# Antibody Fv substitutions against an opossum galectin

The binder covers a patch of strands and loops on a galectin from Monodelphis domestica, where hydrophobic strand residues lie beside a loop carrying two consecutive histidines. All structures and outcomes here are model predictions, untested by experiment.

Target sequence: GQDKVEIHHMDLKQGMTLKLKGKINDDANGFVINLGQSPGNLDLHFNPRFGEKTIVCNSQNGGRWEQEHRDDHVCFSPGTEIKLTVTLEEDEFQVKLPDGHQVKFPNRRKCSHLPYCCVEGGISLTSFKLD

Starting Fv: VH: EVQLVQSGAEVKKPGASVKVSCKASGYTFTKYFIYWVRQAPGQGLEWIGEINIKVDVRNFNEKFKSRATLTVDTSTSTAYLELSSLRSEDTAVYYCARIPPEQYWGQGTLVTVSS VL: DIQMTQSPSSLSASVGDRVTITCKASQNIFFFLAWFQQKPGKAPKGLIYSADNLKSGVPSRFSGSGSGTDFTLTISSLQPEDFATYYCQQYFSESLTFGQGTKVEIK

Structure prediction before any mutation:
């Protein structure tokens, strides 16, 4: 399938939940989900890295990366379909992993509305829902 | 209540420019895109371009890219479309809109280009 | 650009009829599809967003369905005020594109 899906008019608002399903490629070493205002202006970069056994989160402002946060709870298996749930709150993003663990990342710009989503790397998006 | 109120009708000659305003109220102006769409007499809708006000980023329909300018004044919550080098086929009703998810449209501005 | 093709281009129906209008996208747009109504000389009026969400204040006789490439607008029981042109519109990509419209006329 396509290795990169860009959504430019996502309407993820504060208090909403974004539910993503994707199939992790058999040979994947990680994947990326980006949420923000535009490609160079990311409020959440969510990057599980299988080789490093960590999830790296960051934000990007005008193309410049900011301070990384890391969470070592990696519960992803290559070759499987997974579900991720992202909730946007005033002070933070909450990413619920397939096993129920939550990864939290600060909402640095205090955004209440996100138009941009990009899913890429070793995952193929199969379902995209907002509620 | 979300409202988009546009400037009045314009009559222009070929080669001139027109600047249409769109004043937004009832929501936080910088949190949403403003879209510009036109509709020629008896025709469907044609997207011109958009502005992401929060990050000051613009995207255009390639057809209009060289002739359209999108600006905003955040102090007055007003968006502007300027279309240059007008031709008779630019005669249309021009709309501003806040889309998505719920659609809010301005009342439209008739621009007539006549020789 | 993503092409949006509506069917039919026009139809005639009576008050009370069930009306179905389809919209096909040239590529997967997931649920990023809106429907709106336009009467002659009036600005468009939103009906459905995100493929199947009814805009506040829109009568429940309107419904949307579909995802991916195939979408449907249904009016369960046509009313006199529903005679208008209906458009689908995708907002998945950077550029917005519209269907050509479906004119619903009184029979």

Binder residues carry H: (heavy chain) or L: (light chain), and unprefixed residues belong to the target. Numbering runs sequentially along each chain and follows no antibody scheme.

At the start, the light chain covers Val5, Ile7, His8, Met10, Leu125, Phe128 and Leu130. The heavy chain reaches the regions around Asp11, Gln37 and His113, and both chains meet His9.

## 1. H:p.Ile99Leu

Taken on its own, H:p.Ile99Leu appears to strongly disfavor predicted binding. H:Ile99, in CDR-H3, has no consistent contact with the target, and the leucine variant cannot be placed reliably, so contacts do not explain the loss. The starting design remains the running best.

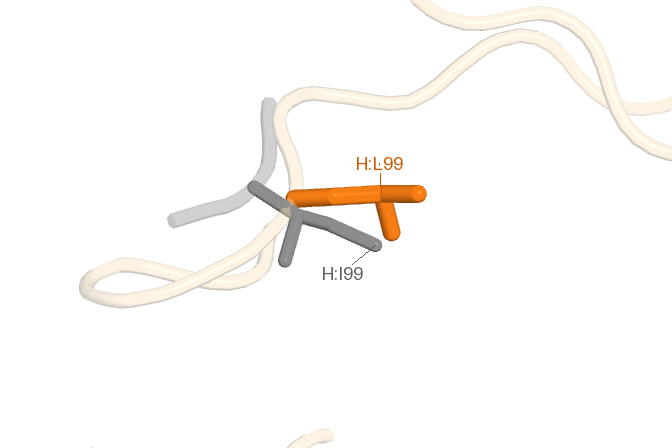
H:p.Ile99Leu, with the old side chain gray and the new one orange; target residues, blue in close-ups, are too distant to be drawn here. Throughout, dashed lines are the polar contacts of just the one model drawn; the description keeps to bonds found in a majority of the models.

## 2. L:p.Glu94Ala

Relative to the running best, the L:p.Glu94Ala variant is predicted to bind far better. This CDR-L3 position rests against His8 as either glutamate or alanine. A methyl group may supply that contact without the cost of accommodating and desolvating a long, charged side chain. The substitution is carried forward.

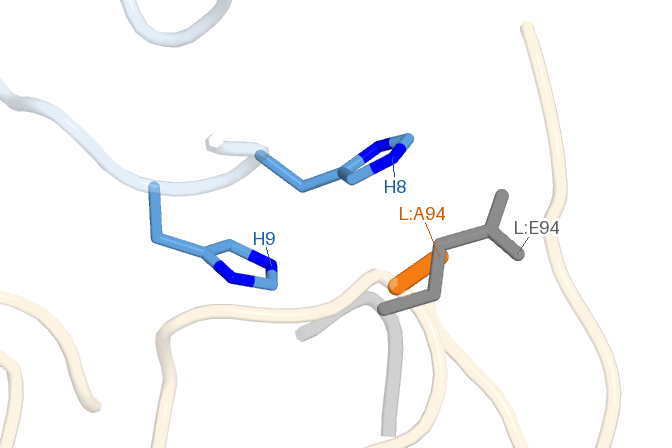
L:p.Glu94Ala beside target His8 and His9.

## 3. L:p.Phe92Tyr

With L:p.Phe92Tyr, the modelled association with the target seems to deteriorate sharply. In CDR-L3, L:Phe92 lies against Val5 and Ile7 and forms a backbone-to-backbone hydrogen bond with His8. Tyrosine keeps all this, touches Glu6 and hydrogen-bonds to its backbone. The added contacts do not explain the loss, though burying a hydroxyl may cost more than the bond returns. Phenylalanine stays.

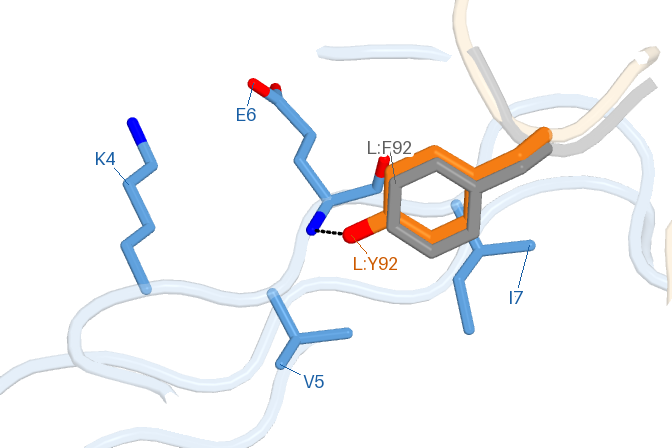
L:p.Phe92Tyr with target Lys4, Val5, Glu6 and Ile7.

## 4. H:p.Val57Ile and L:p.Ala94Val

In the variant with H:p.Val57Ile and L:p.Ala94Val, predicted recognition of the target is far poorer than in the running best. H:Ile57, in CDR-H2, only grazes Ser38 and Asn41, as valine does. L:Val94 still meets His8, but the L:Phe92 backbone bond to His8 disappears, as does an H:Asn52 hydrogen bond to Gln37. Extra bulk may shift the binder, although neither substitution is isolated. Both are dropped.

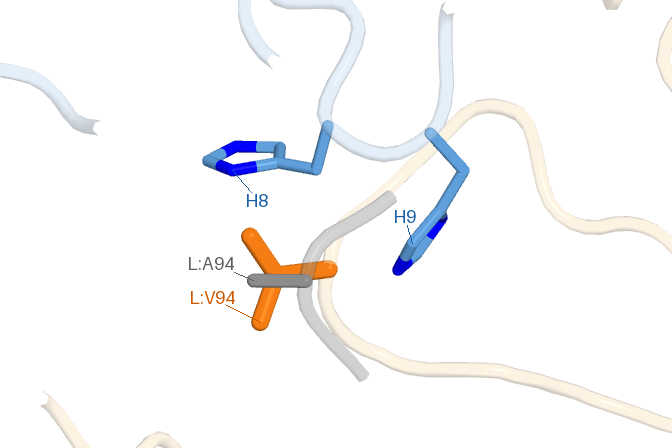
L:p.Ala94Val beside target His8 and His9.

## 5. L:p.Phe30Ser and L:p.Tyr91Ile

Taken together, L:p.Phe30Ser and L:p.Tyr91Ile appear to weigh heavily against computed binding. L:Phe30, in CDR-L1, covers Val5, Leu125 and Phe128, while L:Tyr91, in CDR-L3, holds His9 through packing and a backbone hydrogen bond. The variant has no dependable placement, plausibly because aromatic surface is removed from both sites at once. Neither substitution is kept.

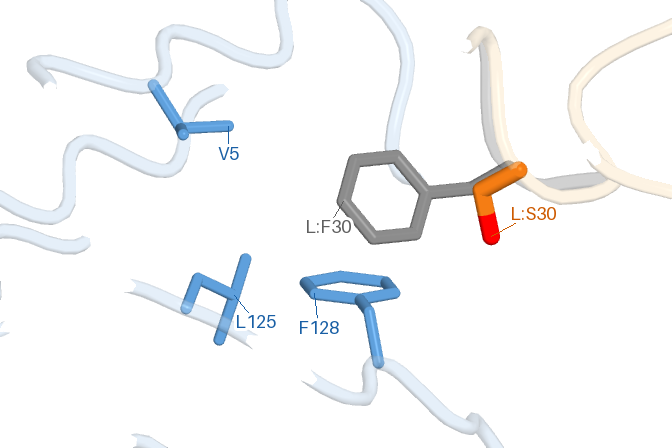
L:p.Phe30Ser, laid onto the earlier design's pose, with target Val5, Leu125 and Phe128.

## 6. H:p.Lys31Asp and L:p.Ala94Val

Relative to the running best, the design with H:p.Lys31Asp and L:p.Ala94Val is expected to bind far worse. In CDR-H1, the H:Lys31 hydrogen bond to Ser112 gives way to a backbone bond from H:Asp31 to His113. L:Val94 stays against His8, while L:Phe32 loses Met10. Valine features in trial 4 too, which casts suspicion on it without proving the case. The pair is discarded.

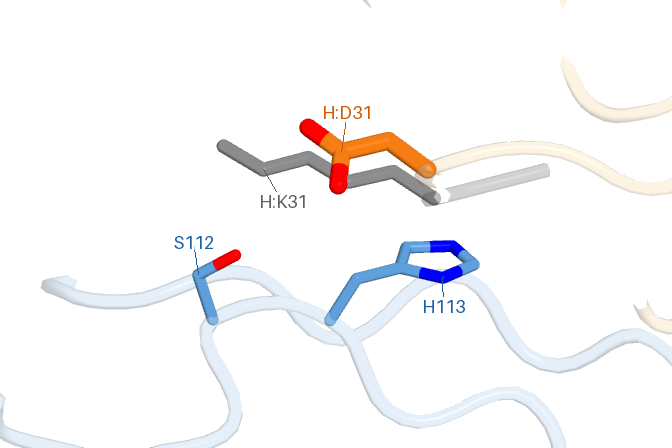
H:p.Lys31Asp with target Ser112 and His113.

## 7. L:p.Phe31Gln and L:p.Phe32Tyr

With L:p.Phe31Gln and L:p.Phe32Tyr in CDR-L1, predicted association deteriorates greatly. L:Phe31 covers Phe128 and Leu130, whereas glutamine merely brushes Phe128. L:Tyr32 keeps the contacts with Ile7, Met10 and Phe128 and bonds to the Met10 backbone, but loses His9. More polar side chains probably suit this hydrophobic patch poorly, even with a new hydrogen bond. Both phenylalanines stay.

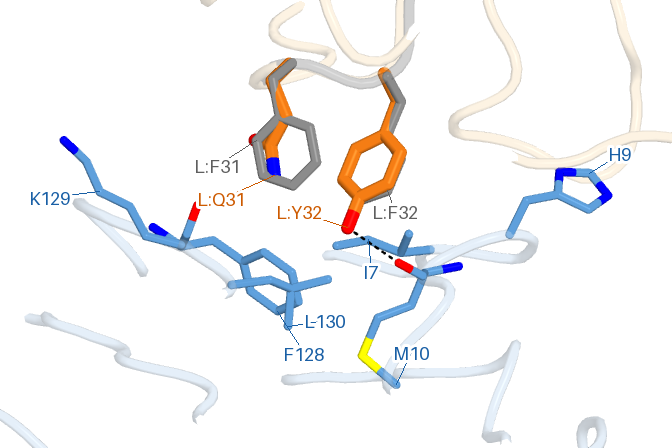
L:p.Phe31Gln and L:p.Phe32Tyr with target Ile7, His9, Met10, Phe128, Lys129 and Leu130.

## 8. H:p.Lys31Asp and H:p.Tyr35Phe

In the variant with H:p.Lys31Asp and H:p.Tyr35Phe, both in CDR-H1, computed recognition is improved over the running best. H:Asp31 gives up lysine's bond to Ser112 and only skims Ser112 and His113. H:Phe35 stays against His9 without tyrosine's hydrogen bond to it.

Removing the hydroxyl may ease burial, and aspartate may suit the histidine-containing loop electrostatically, but their contributions cannot be separated. Both are carried forward.

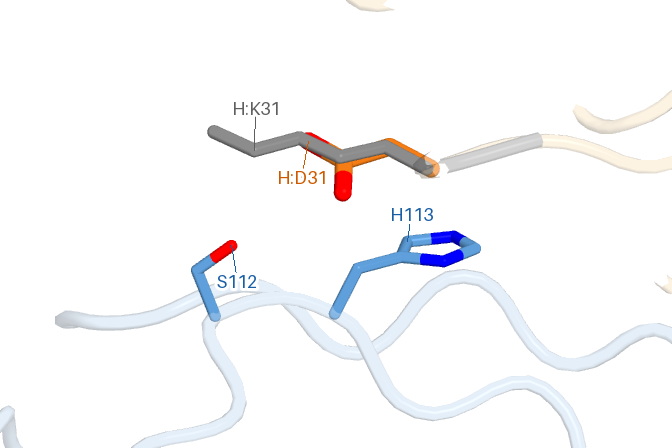
H:p.Lys31Asp near target Ser112 and His113.

## 9. H:p.Pro101Met and L:p.Phe32Ile

Taken as a pair, H:p.Pro101Met and L:p.Phe32Ile appear binding-neutral in the prediction. In CDR-H3, methionine keeps proline's contact with Asp11 and also reaches Lys13. L:Ile32 retains Ile7 but loses Met10 and Phe128. Elsewhere, H:Glu50 and H:Ile99 replace H:Phe35 in packing against His9, and H:Pro100 gains Asp11. Gains and losses may cancel, and the running best is unchanged.

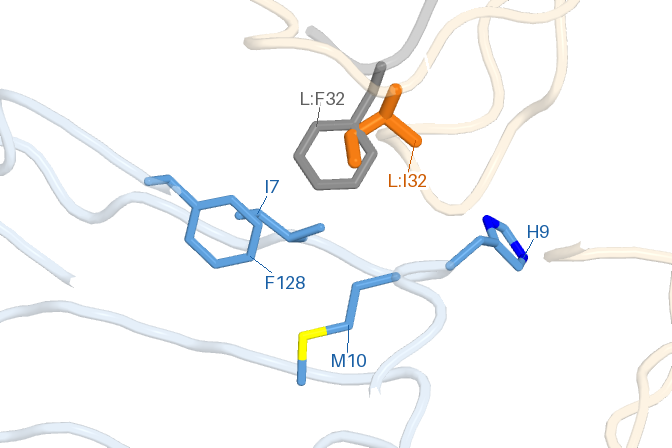
L:p.Phe32Ile with target Ile7, His9, Met10 and Phe128.

## 10. L:p.Phe31Leu and L:p.Ala94Tyr

Relative to the running best, the design with L:p.Phe31Leu and L:p.Ala94Tyr is predicted to bind worse. Leucine, although hydrophobic, loses Leu130 and scarcely reaches Phe128. L:Tyr94 meets His8 as alanine does, gaining no new partner. Either the lost coverage or the added bulk could be responsible, and neither substitution is retained.

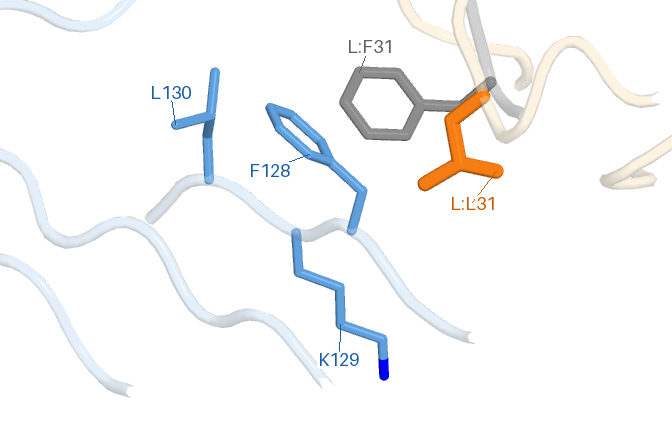
L:p.Phe31Leu with target Phe128, Lys129 and Leu130.

## 11. H:p.Asn52Asp

With H:p.Asn52Asp, modelled association seems to deteriorate severely. H:Asn52, in CDR-H2, hydrogen-bonds to both the backbone and the side chain of Gln37, which aspartate hardly contacts. H:Lys54 also loses Gln37, H:Val55 loses Asn41 and H:Pro100 loses His9, though H:Tyr32 gains Lys13. Since size changes little, a poorly compensated negative charge is the likely cause. Asparagine stays.

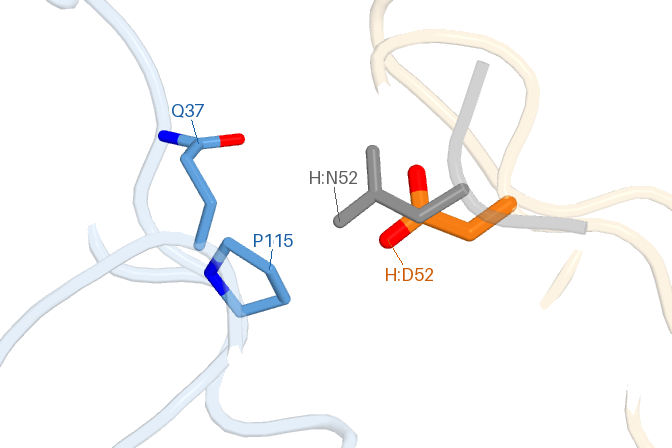
H:p.Asn52Asp with target Gln37 and Pro115.

## 12. H:p.Asn52Tyr

In the H:p.Asn52Tyr variant, predicted recognition is about equal to that of the running best. Tyrosine hydrogen-bonds to Gln37 and lies against it and Pro115, while the bond to the Gln37 backbone and the H:Lys54 contact with Gln37 are lost. The ring's packing may offset those losses. The substitution is not adopted.

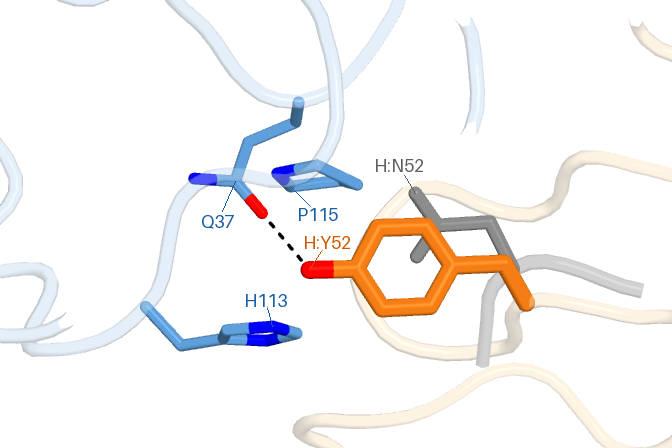
H:p.Asn52Tyr with target Gln37, His113 and Pro115.

## 13. H:p.Phe35Met and L:p.Phe30Asn

Taken together, H:p.Phe35Met and L:p.Phe30Asn appear to strongly disfavor modelled binding. H:Phe35 touches His9 and L:Phe30 covers Val5, Leu125 and Phe128, but neither replacement keeps a stable contact. L:Phe32 also loses Met10. New packing by H:Glu50 and L:Leu96 on His9, and by H:Pro100 on His113, evidently does not compensate. As in trial 5, removal of L:Phe30 is a plausible but unisolated cause. Both substitutions are dropped.

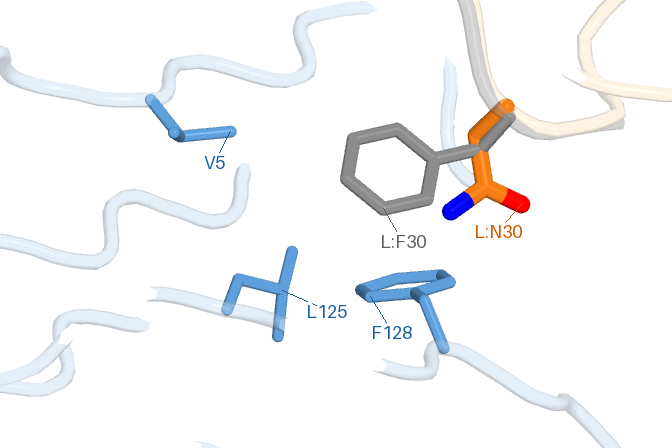
L:p.Phe30Asn with target Val5, Leu125 and Phe128.

## 14. L:p.Tyr91Thr and L:p.Ser93Tyr

Relative to the running best, the design with L:p.Tyr91Thr and L:p.Ser93Tyr is expected to bind much worse. Both CDR-L3 positions keep their backbone bonds to His9, and threonine still packs against it. The only lost contact is between L:Phe30 and Val5, which leaves the size of the drop unexplained. The running best stands.

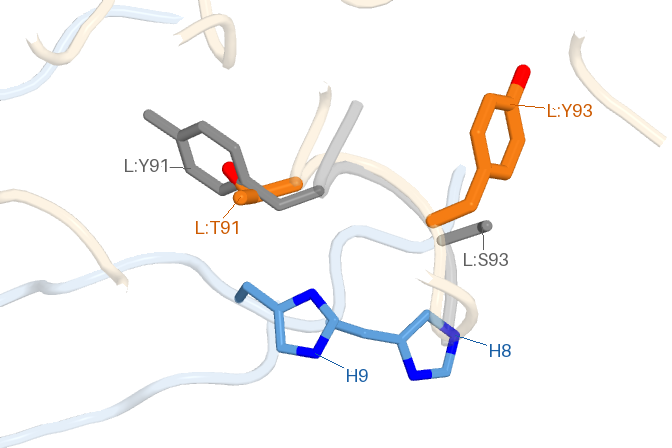
L:p.Tyr91Thr and L:p.Ser93Tyr beside target His8 and His9.

## 15. H:p.Asn52Val

With H:p.Asn52Val, computed association seems to hold. Valine gives up the hydrogen bonds to Gln37 and only grazes it, while H:Lys54 gains Arg109. Those bonds therefore look dispensable, supporting charge as the problem with aspartate in trial 11. Asparagine is retained.

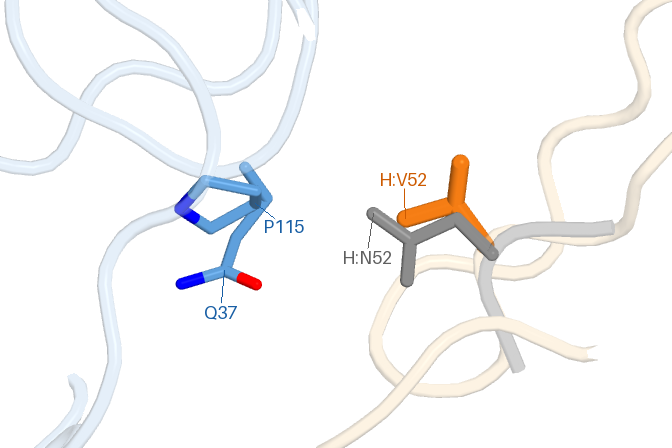
H:p.Asn52Val with target Gln37 and Pro115.

## 16. H:p.Ile99Leu

In the H:p.Ile99Leu variant, predicted recognition is improved over the running best. Where isoleucine has no persistent contact, leucine reaches from CDR-H3 to His9. H:Glu50 and L:Phe32 also gain packing against His9, while H:Phe35 loses it. The substitution is kept.

The same change is strongly unfavorable in trial 1, before L:Ala94, H:Asp31 and H:Phe35 are present. Removing the H:Tyr35 hydroxyl may make room for leucine near His9, but no trial isolates that link.

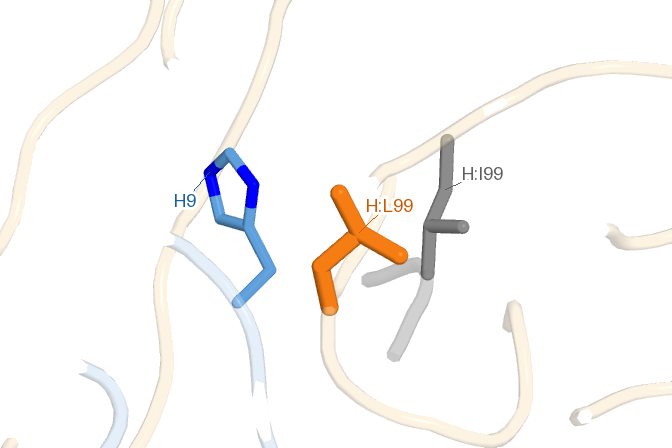
H:p.Ile99Leu beside target His9.

## The resulting design

The overall best is the design from trial 16: VH: EVQLVQSGAEVKKPGASVKVSCKASGYTFTDYFIFWVRQAPGQGLEWIGEINIKVDVRNFNEKFKSRATLTVDTSTSTAYLELSSLRSEDTAVYYCARLPPEQYWGQGTLVTVSS VL: DIQMTQSPSSLSASVGDRVTITCKASQNIFFFLAWFQQKPGKAPKGLIYSADNLKSGVPSRFSGSGSGTDFTLTISSLQPEDFATYYCQQYFSASLTFGQGTKVEIK

It carries L:p.Glu94Ala, H:p.Lys31Asp, H:p.Tyr35Phe and H:p.Ile99Leu. It is predicted to bind far better than the start, and its interface is modelled with confidence.

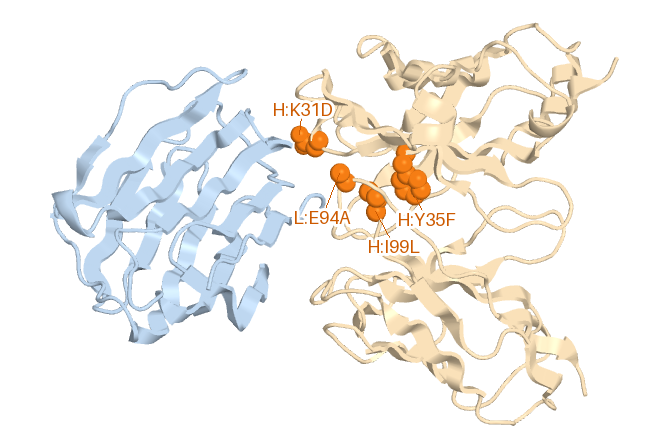
The final complex, with the target pale blue, the binder pale orange and the side chains that differ from the start as orange spheres.

## What this target wants from a binder

The predictions favor phenylalanine over the hydrophobic strands: L:Phe30, L:Phe31 and L:Phe92 together cover Val5, Ile7, Leu125, Phe128 and Leu130. Of these, only L:Phe92 is tested alone. L:Phe32 extends the cover, though isoleucine is tolerated there alongside H:Met101. Beside His8, the small L:Ala94 is clearly preferred to glutamate, and every pair that enlarges it fares worse.

His9 is the hub. The favored arrangement gives it hydrogen bonds from H:Glu50 and the backbones of L:Tyr91 and L:Ser93, within a nonpolar surround that includes H:Phe33, H:Pro100 and L:Leu96. H:Asp31 and H:Phe35 help as a pair, and H:Leu99 helps only in the already substituted background. Near Gln37, H:Asn52 can give way to neutral side chains as different as tyrosine and valine.

The predictions argue against aspartate in place of H:Asn52, polar replacements for the light-chain phenylalanines, and combining L:Thr91 with L:Tyr93. They also caution against counting an extra hydrogen bond as a gain, or assuming that a substitution behaves alike in every background.